The target is a BFN domain-containing protein from Bacillota.

Target sequence: MIEMYVLNVAFFQEGGGFAVLLCDKNNKMVLPIFIGPLEAQSIALALEKQQLPRPITHDLMVNIFQKFGISIQKVVITDIKDGTYYAELYLKDYNNVISVIDSRPSDAIALALRTNSPIYMAPKLIEFTYKYEELIPQ

Starting nanobody binder, numbered sequentially along the chain: QVQLQESGGGLVQAGGSLRLSCAASGSDGGYFIAGWYRQAPGKQREFVAISMGLHLNYAGSVKGRFTISRDNAKNTVYLQMNSLEPEDTAVYYCNVLTPGGKYWGQGTQVTVSA

Structure prediction before any mutation:
């Protein structure tokens, strides 16, 4: 497993595509993940540490976790299948039992940013990465 | 699945220009990263140019001479190559990232004579 951080959310193509950019800790490779506009907004809010007057969906989910003694141990971007990226959310409950929940990467990342939880990429996804210096001018 | 077809390669004298095209076909509608890479004989494939939304980046050796562009209506990526040098001789490959994955073209030969 390769530890990743959220580099940014990027706006792509005329008419409104978005991607979250995950980068390894040594700034060597970037995994772009295509996401929806609402998910991009949620991730951007978390990156900028902005809180709205009312909780949005991902804020509500964190509030529910806290109320029931659930913590996020890690998020793993696990696979791509037929154009869809998959993630796993590792939750620890009040009894210290670990549950693995299937998630869209966008939701898992939005939650990880709000809880400062680590994000990982499965090594099989390296072939879908770009070199950092190709995407980010020096 | 997306299929990429490069065209526009050929033989040109130093100082000349070529425009490469990369037409995308298949079930996916669009791409949000498009790029050009090249491989000279006996060398590893190297980065040439990339487009990520409005963000463009170029290899230092081609900056100011090459321009990447897109026509989204035609699902086509271009590389305008000006002031060509013999060192630009290579097979040029296009690359795109779509929601369905990362795809490579078959390549087009560019040969720049002295």

All structures and outcomes here are computer predictions, with nothing measured in a lab.

## Round 1

Problem: In the starting binder, G30 in CDR1 has no steady target contact, and G101 in CDR3 grazes target F128. What does G30V/G101M do?

Solution: The variant is predicted to bind worse and is dropped. V30 only brushes target E14 and G15, and M101 target I80 and G83. Giving up two flexible glycines may cost more than such light contacts return.

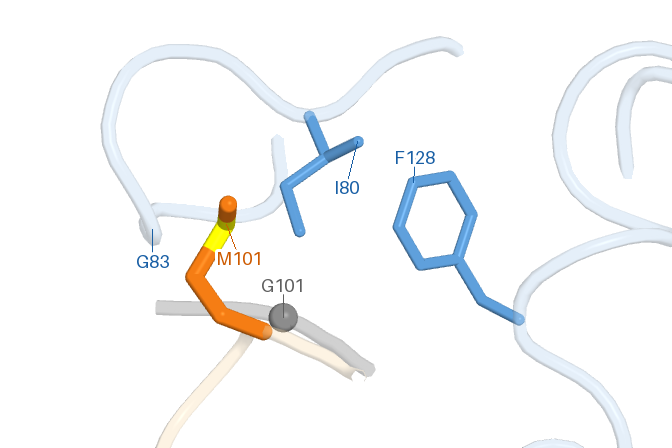
G101M is shown with target I80, G83 and F128, with the old side chain gray, the new one orange and target residues blue. These views use one predicted model apiece and draw its polar contacts as dashes; some don't hold up in repeat predictions, and the text doesn't count them.

## Round 2

Problem: Neither binder G30 nor T98, in CDR3, touches the target steadily. How does G30I/T98D fare?

Solution: Predicted binding is about the same, so the starting design stays. I30 rests against target G15 and D98 skims target F34. Both positions seem peripheral enough to tolerate these replacements.

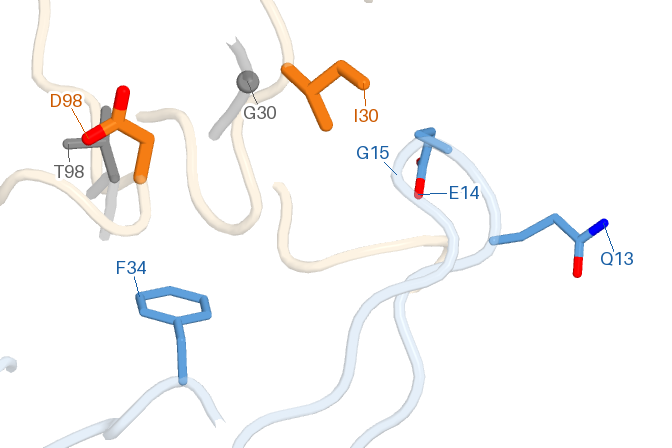
G30I/T98D is shown with target Q13, E14, G15 and F34.

## Round 3

Problem: Binder I33 in CDR1 lies against target P32, Y130 and L135, while G100 in CDR3 grazes target G83. What follows from I33P/G100L?

Solution: The model predicts worse binding, and the pair is discarded. P33 packs only against target F12, L100 merely brushes target D82 and G83, and binder F32 loses target A19. Proline probably cannot fill the hydrophobic space that isoleucine occupies.

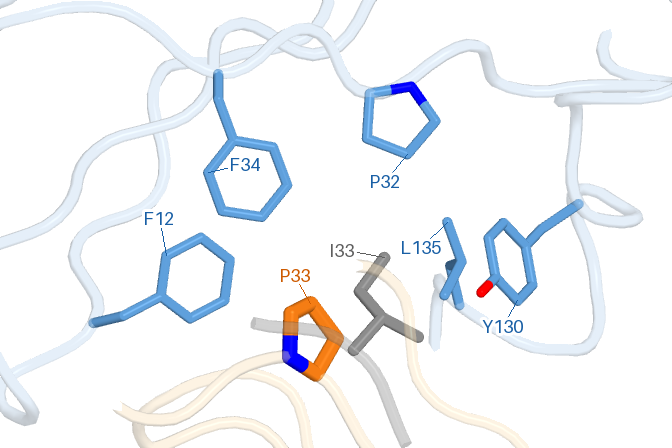
I33P is shown with target F12, P32, F34, Y130 and L135.

## Round 4

Problem: Binder L97 in CDR3 shares target P32 and Y130 with binder I33. What happens with I33P/L97M?

Solution: This pair is also expected to bind worse and is not kept. P33 retains only target Y130, while M97 meets target F128 and Y130 and hydrogen-bonds to the latter through its own backbone. Neither now covers target P32, which may explain the loss.

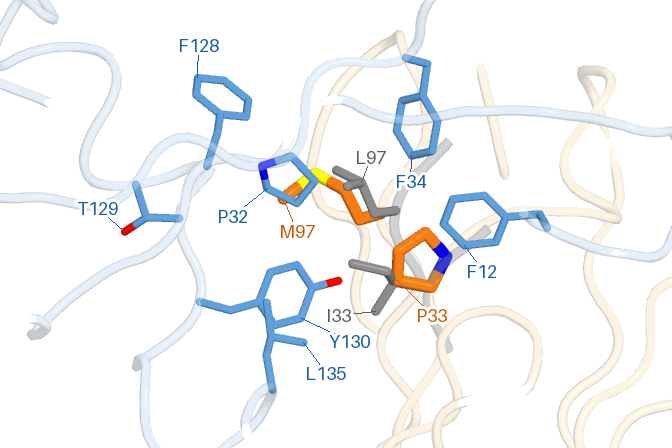
I33P/L97M is shown with target F12, P32, F34, F128, Y130 and L135.

## Round 5

Problem: Binder G29 in CDR1 has no stable contact, and binder L97 sits against target P32 and Y130. What is the effect of G29L/L97M?

Solution: Predicted to bind better, this becomes the best design so far. Flexible M97 keeps both partners and adds target F34, while L29 finds no steady partner. CDR1 contacts also shift: binder Y31 gains target F12, G15 and G17, as binder F32 loses its packing with target F12, A19 and F34. Either the methionine or a reshaped loop could be responsible.

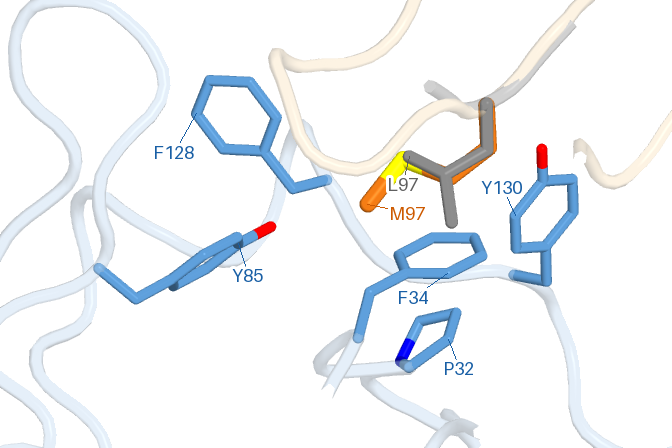
L97M is shown with target P32, F34, Y85, F128 and Y130.

## Round 6

Problem: Binder I50 in CDR2 contacts target Y130 and L135, and binder G100 lightly touches target I80 and G83. How does I50W/G100V compare with the new best?

Solution: It is predicted to bind worse and is set aside. W50 keeps target Y130 but trades L135 for E134, and V100 settles on target G83. Binder I33 loses target Y130, and a salt bridge between binder R70 and target E14 disappears. Tryptophan's bulk may displace its neighbors.

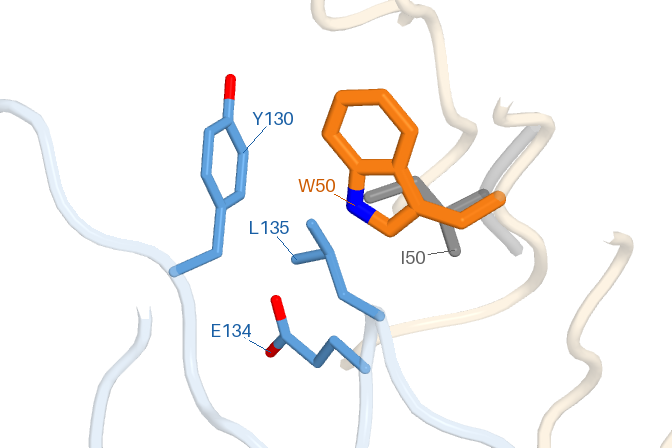
I50W is shown with target Y130, E134 and L135.

## Round 7

Problem: Binder I33 now nestles among target F12, P32, F34 and Y130, while H55 in CDR2 has no steady partner. What does I33F/H55Q bring?

Solution: Worse binding is predicted, so both replacements are dropped. F33 keeps those partners and adds target L135, and Q55 stays unengaged. However, binder Y31, M52 and R70 lose target F12, L21 and E14, respectively. The larger ring may gain its contact at the expense of the surrounding fit.

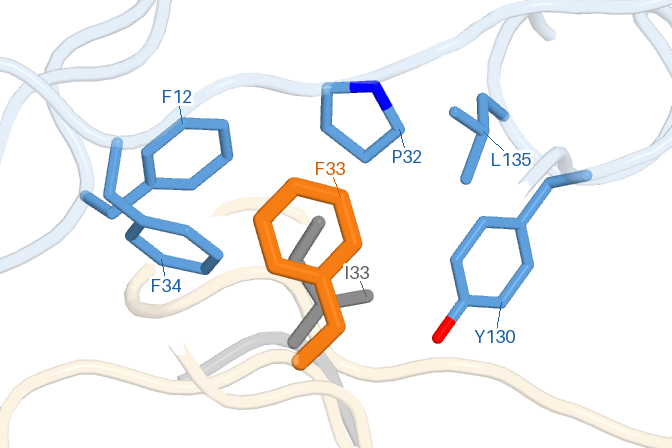
I33F is shown with target F12, P32, F34, Y130 and L135.

## Round 8

Problem: Binder M52 in CDR2 covers target A10, F12 and L21, beside the patch held by binder I33. What comes of I33Y/M52F?

Solution: The variant is predicted to bind far worse and is rejected. Y33 reaches target L135 but gives up F34 and Y130, whereas F52 keeps methionine's partners and adds target L135. Binder N57 also loses target P137. The lost contacts suggest that tyrosine's ring and hydroxyl fit poorly here.

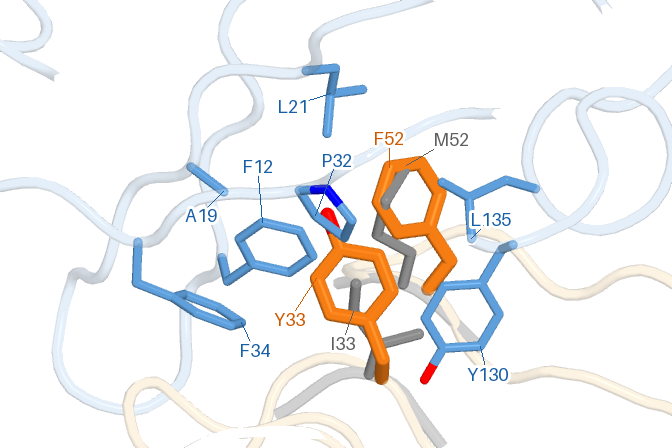
I33Y/M52F is shown with target F12, A19, L21, P32, F34, Y130 and L135.

## Round 9

Problem: Binder I33 occupies its hydrophobic patch, and K102 in CDR3 lies along target F128 and Y130, hydrogen-bonding to the backbone of target T129. How does I33Q/K102E perform?

Solution: Predicted binding is far worse, and the best design so far stands. No reliable bound arrangement emerges, so new contacts cannot be read. Glutamine plausibly mismatches the nonpolar patch, and glutamate cannot donate lysine's hydrogen bond.

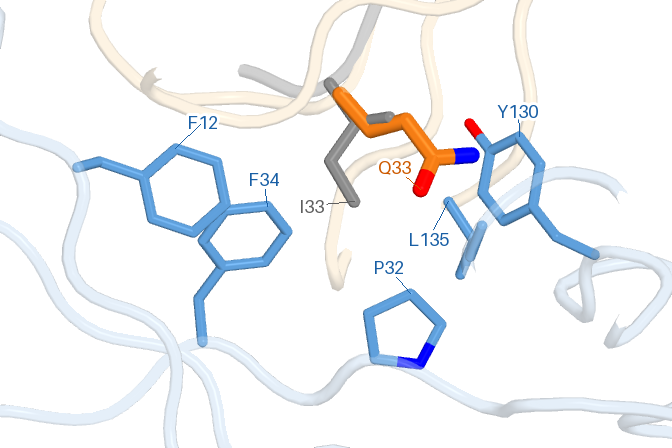
I33Q, laid onto the earlier design's pose, is shown with target F12, P32, F34, Y130 and L135.

## Round 10

Problem: Binder I33 touches target F12, P32, F34 and Y130, and binder G100 skims target I80 and G83. What results from I33T/G100L?

Solution: The model expects far worse binding, and neither is kept. T33 holds only target Y130, while L100 again just grazes target D82 and G83. Threonine branches like isoleucine but is smaller and more polar, so it probably leaves the patch underfilled.

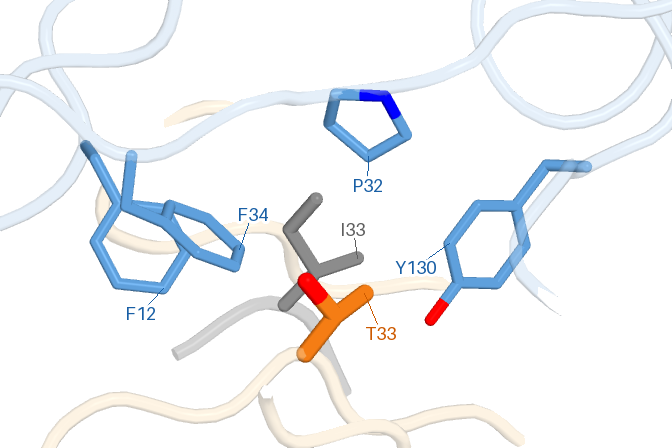
I33T is shown with target F12, P32, F34 and Y130.

## Round 11

Problem: Binder I50 contacts target Y130 and L135, while binder K102 contacts target F128, Y130 and the T129 backbone. What does I50V/K102I change?

Solution: This pair is predicted to bind far worse and is abandoned. V50 keeps only target L135 and I102 only target F128, and binder M97 loses target F34. Both shorter side chains let go of target Y130, and the hydrogen bond to T129 vanishes, which together could explain the drop.

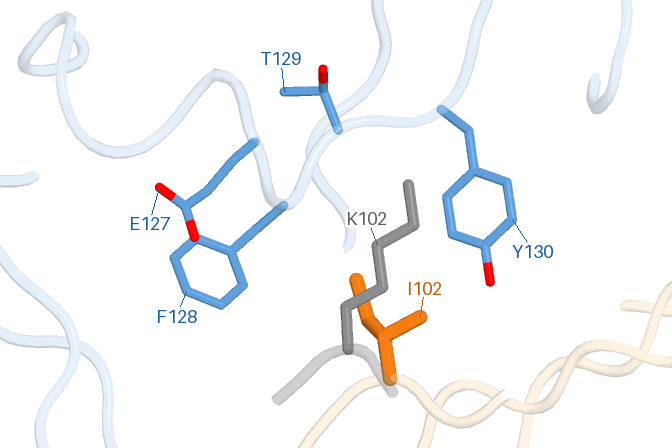
K102I is shown with target E127, F128, T129 and Y130.

## Round 12

Problem: In CDR1, binder F32 now only brushes target F12, while binder I33 packs against target F12, P32, F34 and Y130. How does F32L/I33E turn out?

Solution: Far worse binding is predicted, and the variant is discarded. The model cannot place it on the target with confidence. Burying a charge among nonpolar side chains is costly, making I33E the likelier cause, though F32L is not tested separately.

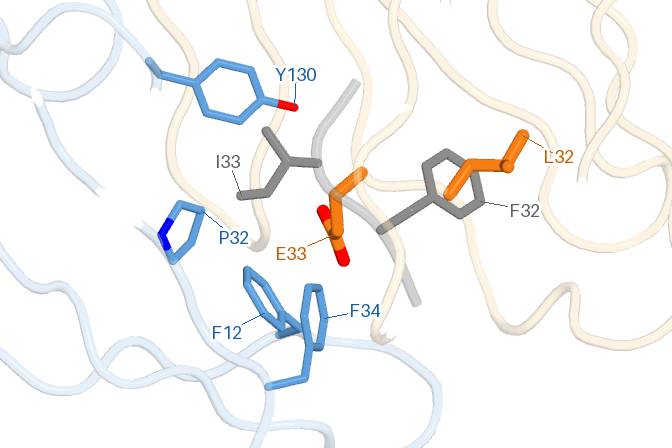
F32L/I33E is shown with target F12, P32, F34 and Y130.

## Round 13

Problem: Binder N57 in CDR2 hydrogen-bonds to the backbone of target E133 and E134 and touches target P137. Binder M97 covers target P32, F34 and Y130. What about N57S/M97Y?

Solution: The pair is expected to bind worse and is not adopted. Y97 keeps that packing and adds hydrogen bonds to target Y85 and the target P32 backbone. The shorter S57 retains only the bond to E134. Its losses may outweigh the gains, or tyrosine may bring strain that the contacts do not show.

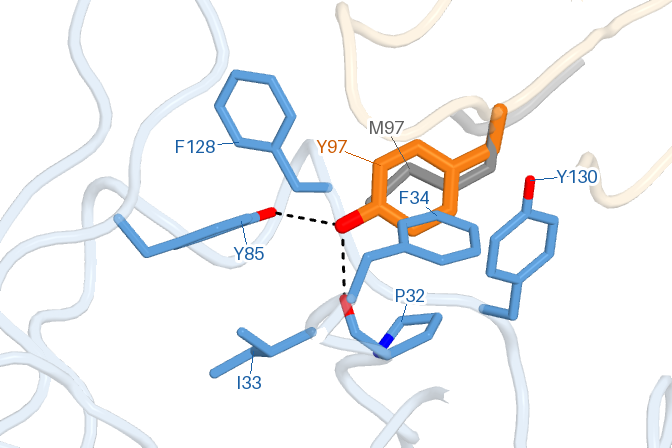
M97Y is shown with target P32, I33, F34, Y85, F128 and Y130.

## Round 14

Problem: Binder G30 has no steady contact, and N95 in CDR3 hydrogen-bonds to target Y130. What is the result of G30D/N95Y?

Solution: Predicted to bind far worse, this variant is dropped. It yields no trustworthy bound structure. A bulky tyrosine might crowd target Y130 and break the bond, or D30 might be repelled by target E14.

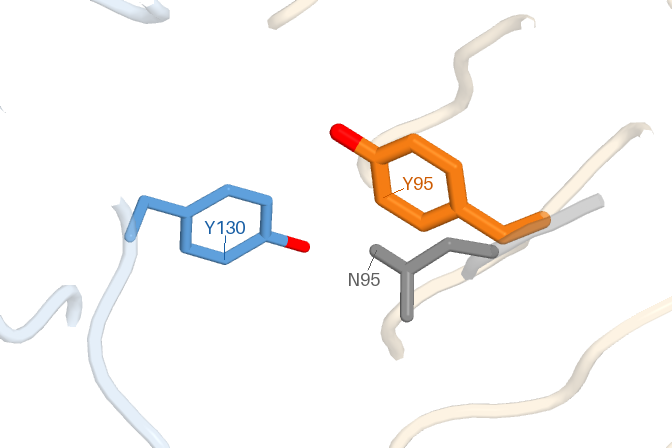
N95Y is shown with target Y130.

## Round 15

Problem: Binder M52 rests on target A10, F12 and L21, and binder T98 grazes target F34. Where does M52F/T98D land?

Solution: Predicted binding is essentially unchanged, so the best design so far remains. F52 keeps methionine's partners and adds target L135, while D98 still skims target F34. Position 52 appears to accept either hydrophobic side chain, which points toward I33Y as the main trouble in round 8.

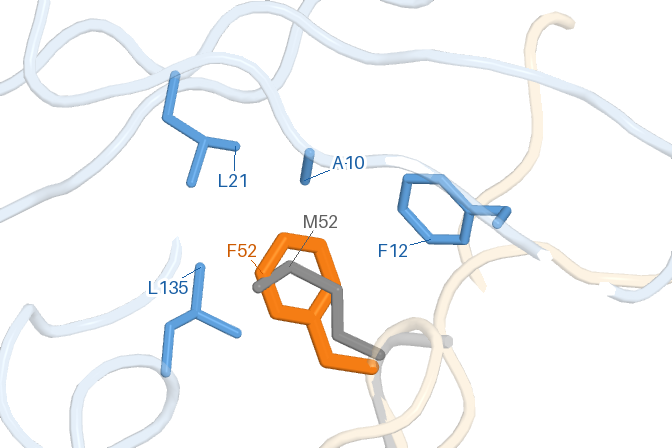
M52F is shown with target A10, F12, L21 and L135.

## Round 16

Problem: Binder Y31 in CDR1 lies against target F12, G15 and G17, and L54 in CDR2 against target Q13. What does Y31D/L54E do?

Solution: The model predicts better binding, and both replacements are carried forward. D31 hydrogen-bonds to the backbone of target G15 and G17 and packs against target F12, G15 and F34. E54 only brushes target F11 and Q13, and binder M97 loses target F34. The new bonds may outweigh repulsion between D31 and nearby target E14, though E54 could also contribute.

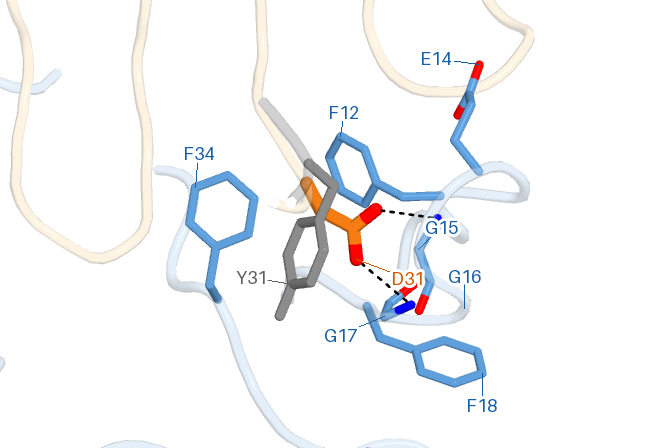
Y31D is shown with target F12, E14, G15, G16, G17, F18 and F34.

## Round 17

Problem: Binder T98 lightly touches target F34, and binder G101 skims target I80 and F128. How does T98I/G101D compare with the updated design?

Solution: Binding is predicted to stay about level, and the pair is not retained. I98 grazes target F34 and Y85, and D101 grazes target G83 and F128. Both apparently remain too marginal to matter much.

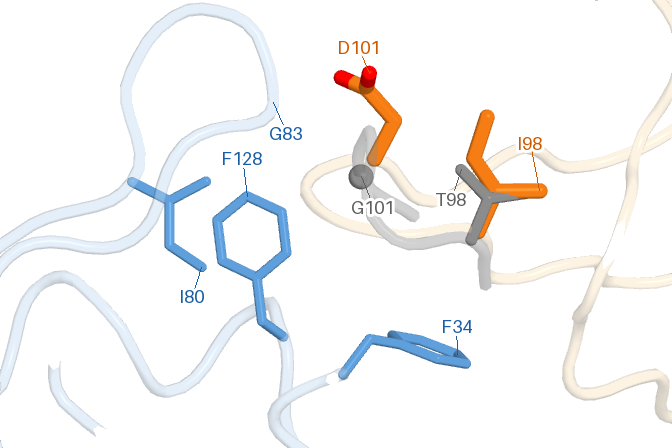
T98I/G101D is shown with target F34, I80, G83 and F128.

## Round 18

Problem: In CDR3, binder T98 brushes target F34 and binder P99 packs against it. What follows from T98D/P99R?

Solution: This variant is predicted to bind better and becomes the best design so far. R99 lies against target F34 and Y85 and hydrogen-bonds to the backbone of target F34 and G83, while D98 only skims target F34 and Y85. Arginine's reach and hydrogen-bond donors offer a plausible explanation, although P99R is never tested alone.

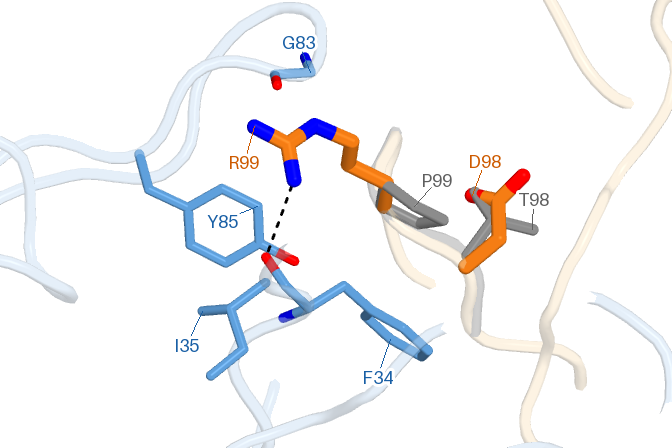
T98D/P99R is shown with target F34, I35, G83 and Y85.

## What the predictions favor

The overall best design carries G29L/Y31D/L54E/L97M/T98D/P99R. It is predicted to bind far better than the start, with a confidently modelled interface.

Final sequence: QVQLQESGGGLVQAGGSLRLSCAASGSDLGDFIAGWYRQAPGKQREFVAISMGEHLNYAGSVKGRFTISRDNAKNTVYLQMNSLEPEDTAVYYCNVMDRGGKYWGQGTQVTVSA

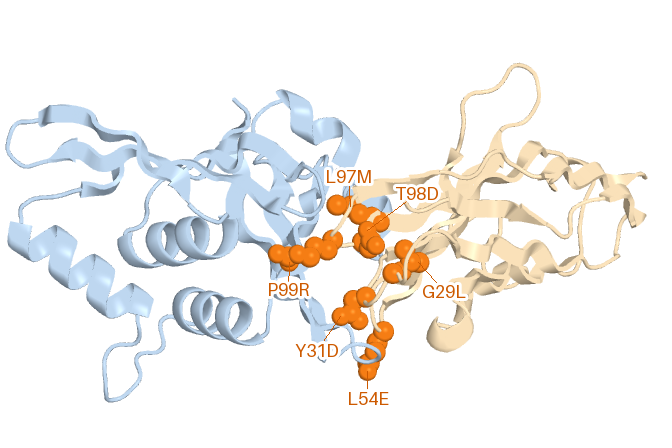
The final complex is shown with the target pale blue, the binder pale orange and side chains that differ from the start as orange spheres.

The predictions favor a snug hydrophobic center over target F12, P32, F34, Y130 and L135. That means isoleucine at binder positions 33 and 50, methionine at 97, and methionine or phenylalanine at 52.

Around this center, they favor polar side chains that reach the target's backbone: binder D31 to target G15 and G17, N57 to E133 and E134, R99 to F34 and G83, and K102 to T129. Binder N95 also bonds to target Y130, and framework residues Y37 and F47 hold target E134. Binder position 98 appears tolerant.

Because replacements come in pairs, the cautions are inferences. The predictions argue most consistently against proline, aromatic, polar or charged residues at binder position 33. They also discourage resizing binder I50, replacing glycine 100 with a bulky residue, and giving up the hydrogen bonds of binder N57, N95 or K102.